The target was a 5-formyltetrahydrofolate cyclo-ligase from an unclassified Oleiphilus, possibly a single domain of it: MSLSQTSPATLIQEKKQLRRELRQQRRQLTKLQQRTASTHLLKNLKRFGLLLRGKHIALYLGNDGEICPRSLLTLIQKWGKTAYLPVIHPLKPQQMIFCQVSASSPYIKNRFGIEEPDFKRCKQFNAKQLSTVLMPLVAFDSEGNRMGMGGGFYDRTFDYKRRLPQCKPRLIGLAHELQKMDALPVNDWDVSLDAIVTDQGIYAKK

The starting binder was a nanobody (VHH): EVQLVESGGGVVQPGGSLRLSCVASRIPFLSPKMAWYRQTPGNQRDWLATIRSDGIPFYADSVKGRFTVSRDNAKNTVYLQMNSLRPEDTALYYCRDRGGTYWGQGTLVTVSS

A model of the two together, with the target as the first chain:
């Protein structure tokens, strides 16, 4: 046993270190590598299309080296489904809402320089009525454990699923395969995911 | 139980080079992800580099361009070639099986005039 596994404070530091190193690693992917990964991700999402069942699909625009599902926006429209993107509420900064979007929707940059739908023109949708949410993560394992960025927006929004895991939406984590670990510490506050899809495959919880 | 032993540390002048080795025992082959870290007194271990089983490396910004990680799977060994060393590179250097929880015991590198 390593000394890093003997105390709760040591475990917290191990998690922080892991977040830092995996974020640095994914930031080092070139634009070509990111495009290739997004293409493979899209193929895997289409191949396992039951993960995208239902009419209301939320996704995100990639940031900070995240694998990006942006190209799915046009496919969601083509499939006759409705797409949504998260926006941080401008007056309630701990709250995330979901805005309906189309391929032609205008985007603005928030104060962090990240593209998001214009809150003023947002057709807000109730998160509990979403069919599937595609969400980013920093680390995961094949058992479905995950680590997020620590902001807690998805976990707060979908906290009810800890008691009611069968309720909508399905929560699907998207990641680069490089973010896979053999095992993650299990005492996490994060809401459980139904599956994780990468540029190389799918990891579903049984 | 996996045992990781680092070696190759020592004292060098600024601008010098060292090559660190990490030998893994009690396994038939190295983990798919092996990594190097360093630690100064009173501080947390800093990630430096990761090397995948397919030879693809990743580097922290602080060492990119100066350090090179490599692996020899037949010898169960990971290397860290350190060039253009600076006084701030003085630290205890560790390797780790990134797929598990094992750390090596470390090898000391001192960069001083």

The site comprised a helical stretch of the target around Q17, E21, Q24, Q25 and Q28, together with the segment from L178 to D182. Residues are numbered sequentially along each chain, without an antibody numbering scheme. Every structure and outcome described here was computed, and none was measured.

In the starting model, the binder's framework residues Y37 and W47 lay against the helix, with Y37 hydrogen-bonded to target E21. From CDR2, T50 hydrogen-bonded to Q25, the backbone of Y59 bonded to Q28, and F58 rested on Q25, Q28 and L178. K33 of CDR1 reached the target backbone at L178 and K180. In CDR3, R96 and R98 formed salt bridges with E14 and E21, respectively. Each variant was built on and compared with the best design so far, the incumbent. Substitutions always refer to the binder.

Against the target, R98K made for a worse predicted binder. R98 had paired with target E21 while lying against E21 and M181, and the lysine variant could not be placed reliably. Lysine keeps the charge but lacks arginine's broad, flat guanidinium group, so charge alone was apparently insufficient here.

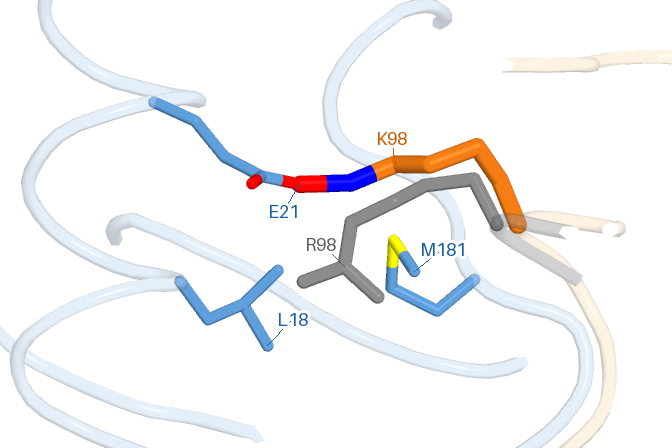
R98K is shown with target L18, E21 and M181, with the old side chain in gray, the new one in orange and the target's residues in blue. Here and below, any dashes link polar atoms that lie close in one sampled model; only those that persist from model to model count as bonds in the text.

For R52H+G99N, the bottom line was improved predicted binding. In CDR2, R52 had made no lasting contact, whereas H52 hydrogen-bonded to target Q25 and lay against L178. In CDR3, G99 had only grazed target D182, whereas N99 rested on it and bonded to its backbone. Both compact polar side chains found partners, but the credit could not be divided from this variant. The pair became part of the incumbent.

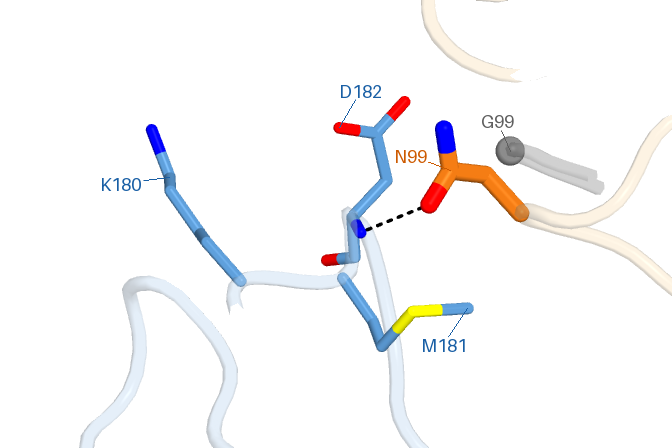
G99N is shown with target K180, M181 and D182.

H52A, when placed in the incumbent, seemed unfavorable to predicted binding. Alanine retained neither the bond to target Q25 nor the contact with L178, and the bond from binder N99 to the D182 backbone also disappeared. The histidine ring, which offers both a flat face and polar nitrogens, probably suited this mixed polar and greasy patch. H52 stayed.

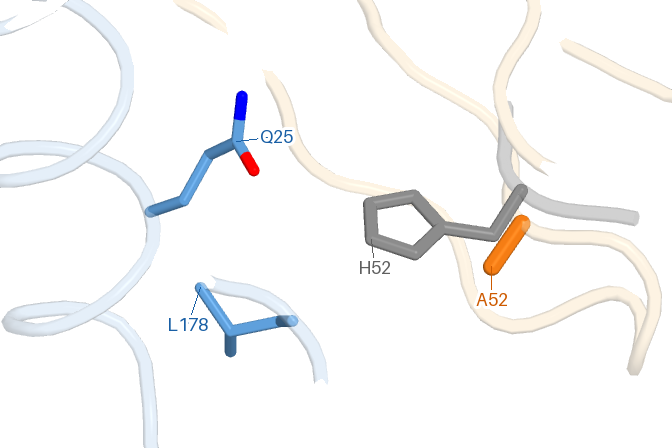
H52A is shown with target Q25 and L178.

For N99L, the predicted call was far worse. The asparagine had rested on target D182 and bonded to its backbone, but with leucine no dependable pose emerged. Although similar in shape, leucine is wholly nonpolar, and it may have been a poor neighbor for an aspartate and exposed backbone.

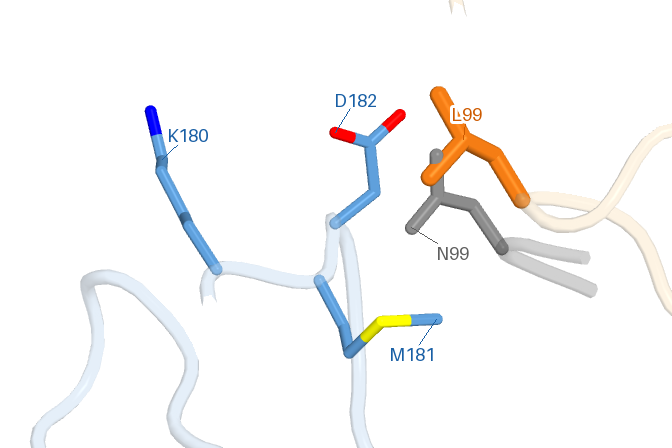
N99L is shown with target K180, M181 and D182.

The predicted effect of T101N on binding was favorable. This CDR3 position was peripheral, with threonine brushing target L3 and asparagine brushing M1. Elsewhere, binder T50 gained packing on Q25, F58 reached L29 and N99 gained a hydrogen bond to D182, while Y37 lost its packing on Q17 and R98 its packing on E21. The contacts at 101 did not explain the gain, which may have come from a small shift in the pose. T101N was carried forward.

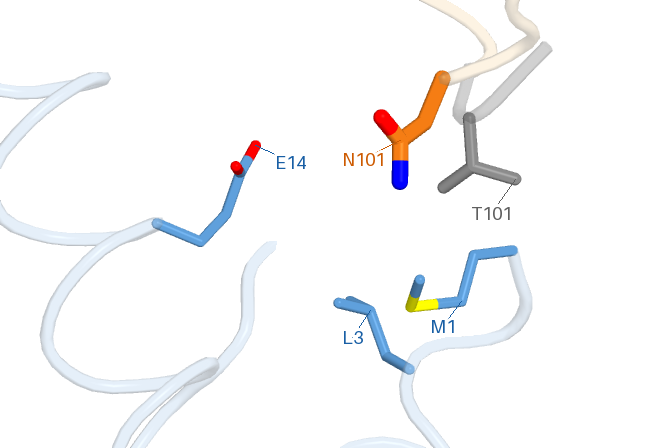
T101N is shown with target M1, L3 and E14, with the old binder laid onto the new pose.

With R98Y, predicted affinity was improved. The arginine had by now been forming salt bridges with target E14 and E21. Tyrosine gave these up, settled against L18, L22 and M181, and hydrogen-bonded to E21 and Q25. Covering that hydrophobic patch while satisfying its polar rim plausibly outweighed the lost ion pairs, as well as the loss of T50's packing on Q25 and N99's bond to D182. Y98 joined the incumbent.

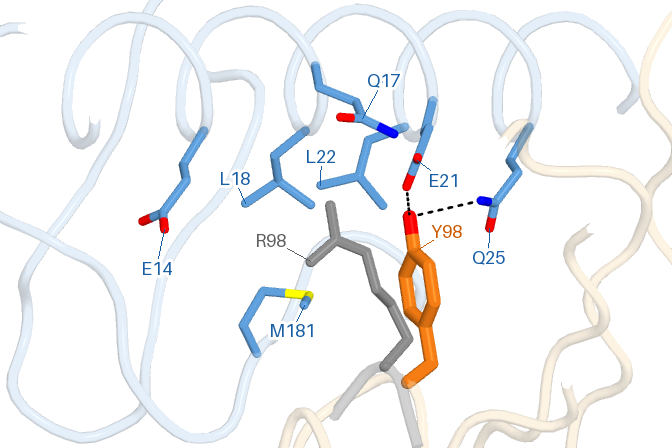
R98Y is shown with target E14, Q17, L18, E21, L22, Q25 and M181.

Against the target, N99G made for an essentially unchanged binder in the prediction. N99 had been lying against target M181 and D182, and glycine instead made a backbone-to-backbone hydrogen bond with D182. Binder D97 also came near the like-charged D182. These changes may have offset one another, and the asparagine side chain appeared dispensable in this background. With no gain from the exchange, N99 was retained.

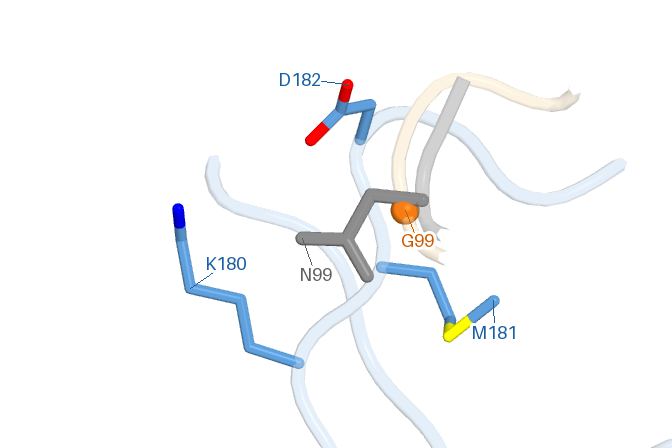
N99G is shown with target K180, M181 and D182.

The bottom line on Y59D+Y98F was much poorer predicted binding. The model gave no trustworthy arrangement of the complex. Y98F removed the hydroxyl available to target E21 and Q25, while Y59D put a charge at a CDR2 position whose backbone had bonded to Q28. Either substitution could have been responsible, so the variant did not prove that the hydroxyl was essential.

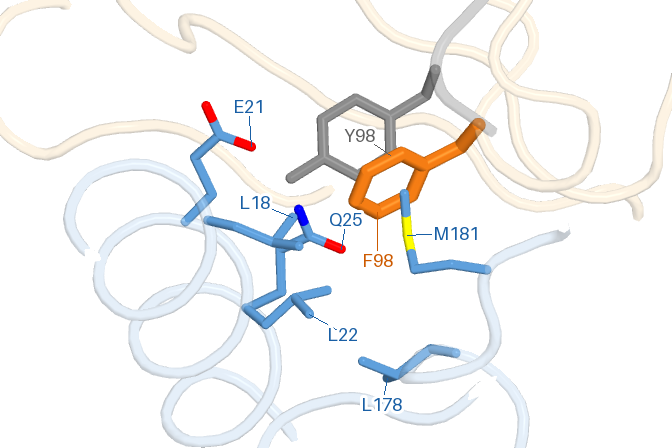
Y98F is shown with target L18, E21, L22, Q25, L178 and M181.

T50S seemed strongly unfavorable to predicted binding. T50 had been only in light contact with target Q25, and serine actually formed a hydrogen bond to it, so the contacts did not account for the loss. Threonine's methyl group may have supported the local structure of CDR2. An added hydrogen bond was no guarantee of a better design.

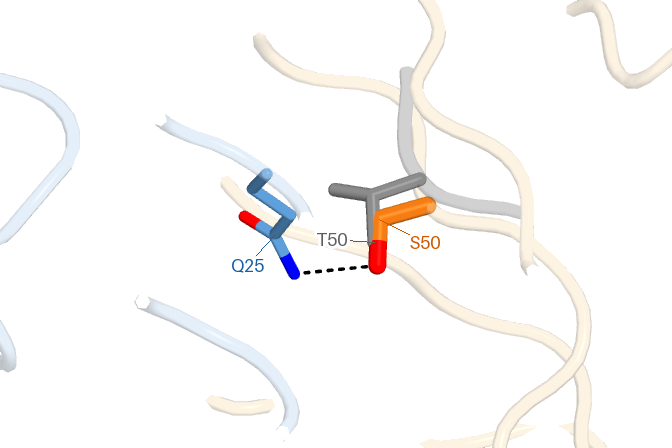
T50S is shown with target Q25.

For G100T, the call was far worse predicted binding. Both residues merely skimmed target D182, and binder K33 gained packing on L178, neither of which suggested a penalty. Glycine can adopt backbone angles that are difficult for a β-branched residue, so threonine may have strained the CDR3 turn.

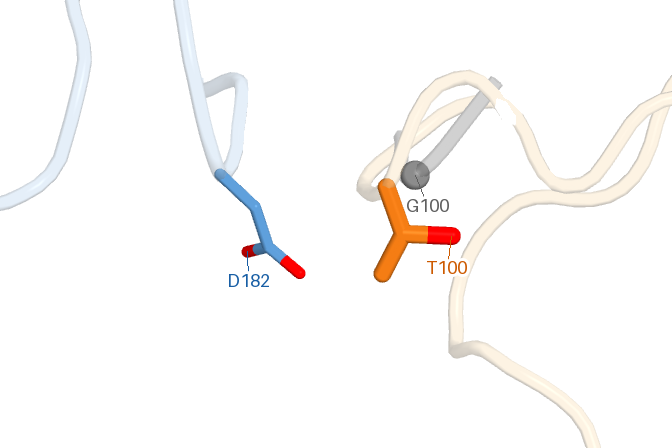
G100T is shown with target D182.

The computed effect of N99F on binding was severely detrimental. Where asparagine had fitted against target M181 and D182, phenylalanine left the complex without a credible pose. Together with the leucine and glycine variants, this suggested that position 99 tolerated a small or polar residue but not hydrophobic bulk.

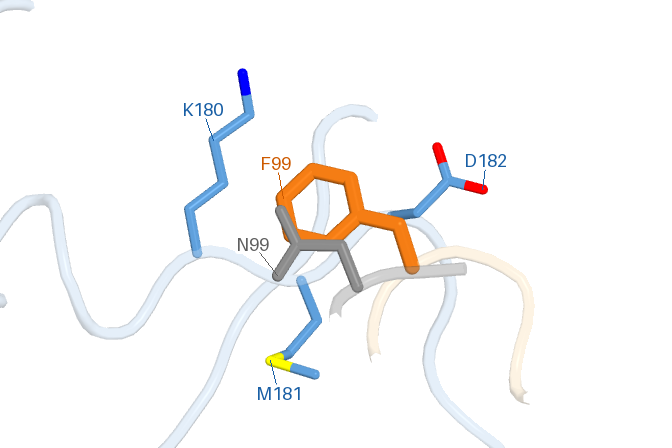
N99F is shown with target K180, M181 and D182.

With P57K, predicted affinity was about unaltered. Proline and lysine alike made only glancing contact with target Q28. This CDR2 position apparently lay at the edge of the interface, where a very different side chain mattered little. The incumbent kept P57.

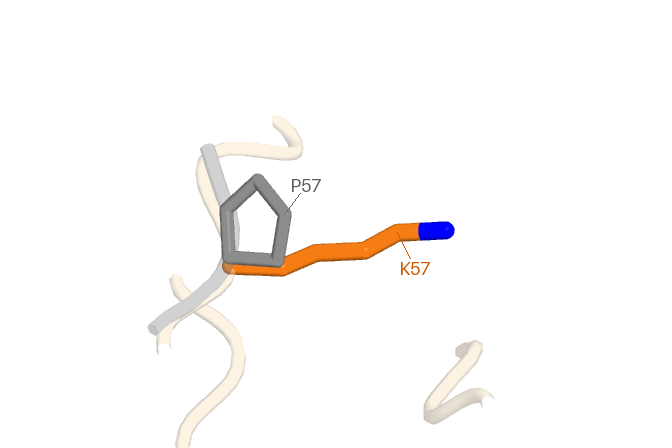
P57K is shown, with no target residue close enough to be drawn.

Against the target, P32R+N99G made for a binder predicted to be about as good as the incumbent. In CDR1, P32 had no persistent partner, while R32 formed a salt bridge with target D182. G99 again traded packing on M181 and D182 for a backbone bond, and binder D97 again approached D182. Since N99G alone had been neutral, the new salt bridge seemed to add little, perhaps because water competes well for surface charges. Neither substitution was kept.

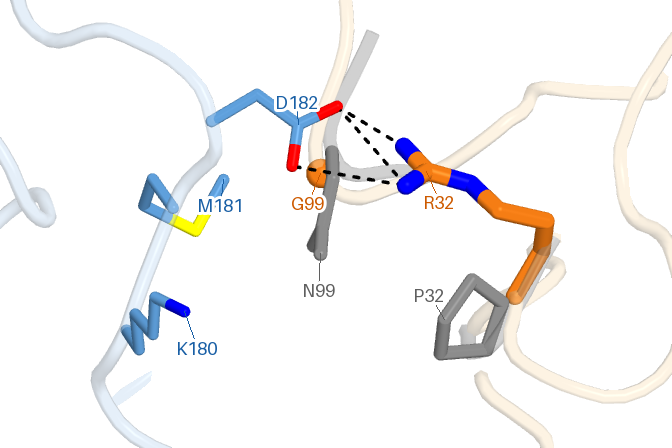
P32R+N99G is shown with target K180, M181 and D182.

For F58Y+Y98H, the bottom line was far poorer predicted binding. No well-defined complex was obtained. F58 had lain across target Q25, Q28, L29 and L178, where an added hydroxyl might not have fitted. At 98, the smaller, more polar histidine might have covered L18, L22 and M181 less well and fallen short of E21 and Q25. The two effects could not be separated.

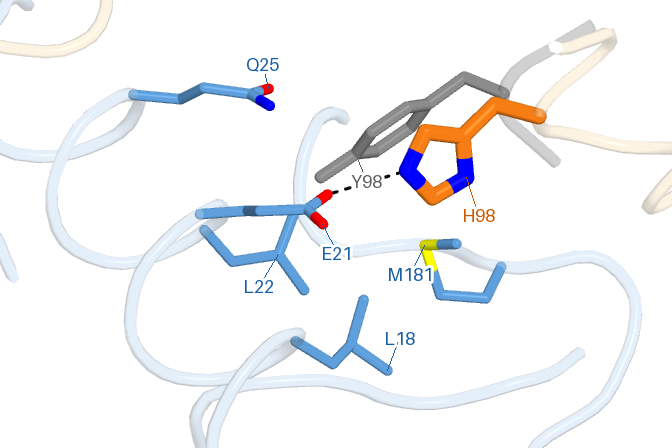
Y98H is shown with target L18, E21, L22, Q25 and M181.

Y98K, when placed in the incumbent, seemed highly unfavorable to predicted binding. Tyrosine's contacts with target L18, L22 and M181 and its bonds to E21 and Q25 gave way to an uncertain pose. Lysine had now fared worse than both arginine and tyrosine, suggesting that a broad, planar group able to hydrogen-bond mattered more here than a positive charge.

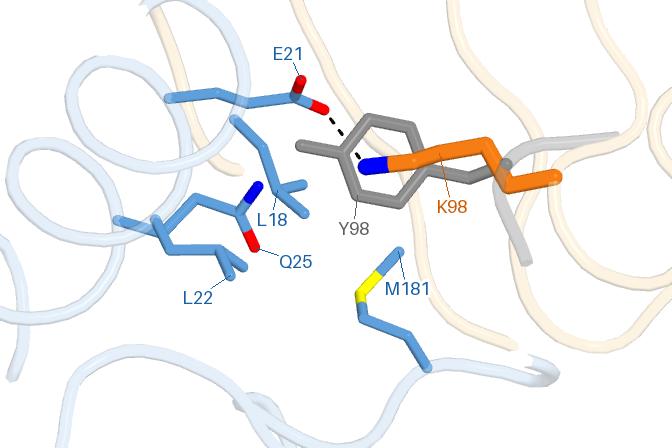
Y98K is shown with target L18, E21, L22, Q25 and M181.

The best design overall carried R52H+R98Y+G99N+T101N: EVQLVESGGGVVQPGGSLRLSCVASRIPFLSPKMAWYRQTPGNQRDWLATIHSDGIPFYADSVKGRFTVSRDNAKNTVYLQMNSLRPEDTALYYCRDYNGNYWGQGTLVTVSS

It was predicted to bind far better than the starting nanobody, although its interface was modelled with only moderate confidence. H52 still lay against target L178 but no longer bonded to Q25. The framework also contributed hydrogen bonds from Q44 to target Q13 and from the R45 backbone to Q17.

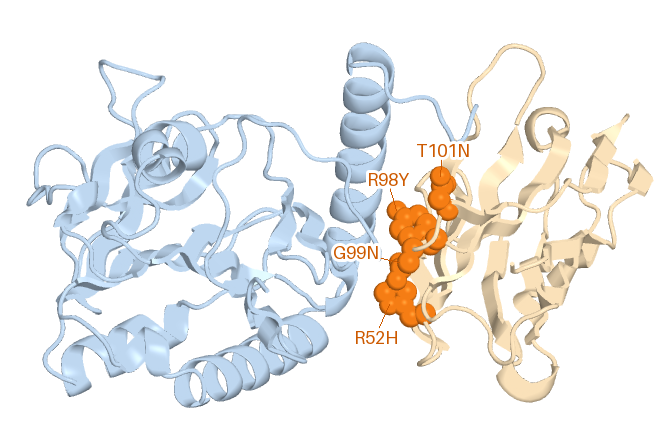
The whole final complex is shown with the target in pale blue, the binder in pale orange and the side chains that differ from the start as orange spheres.

For this target, the predictions favored a binder with tyrosine at 98, covering target L18, L22 and M181 while bonding to E21 and Q25. They favored histidine at 52 beside L178, a small or polar residue at 99 beside D182, and, for unclear reasons, asparagine over threonine at 101. The rest of the modelled interface depended on aromatic Y37, W47 and F58 along the helical face, the Y59 backbone at Q28, and K33 at the backbone of L178 and K180, although none of these was tested alone. The predictions argued against lysine at 98, hydrophobic bulk at 99, alanine at 52, serine at 50 and threonine at 100, and against the pairs Y59D+Y98F and F58Y+Y98H. Extra positive charge at the rim, at 32 or 57, brought no predicted benefit.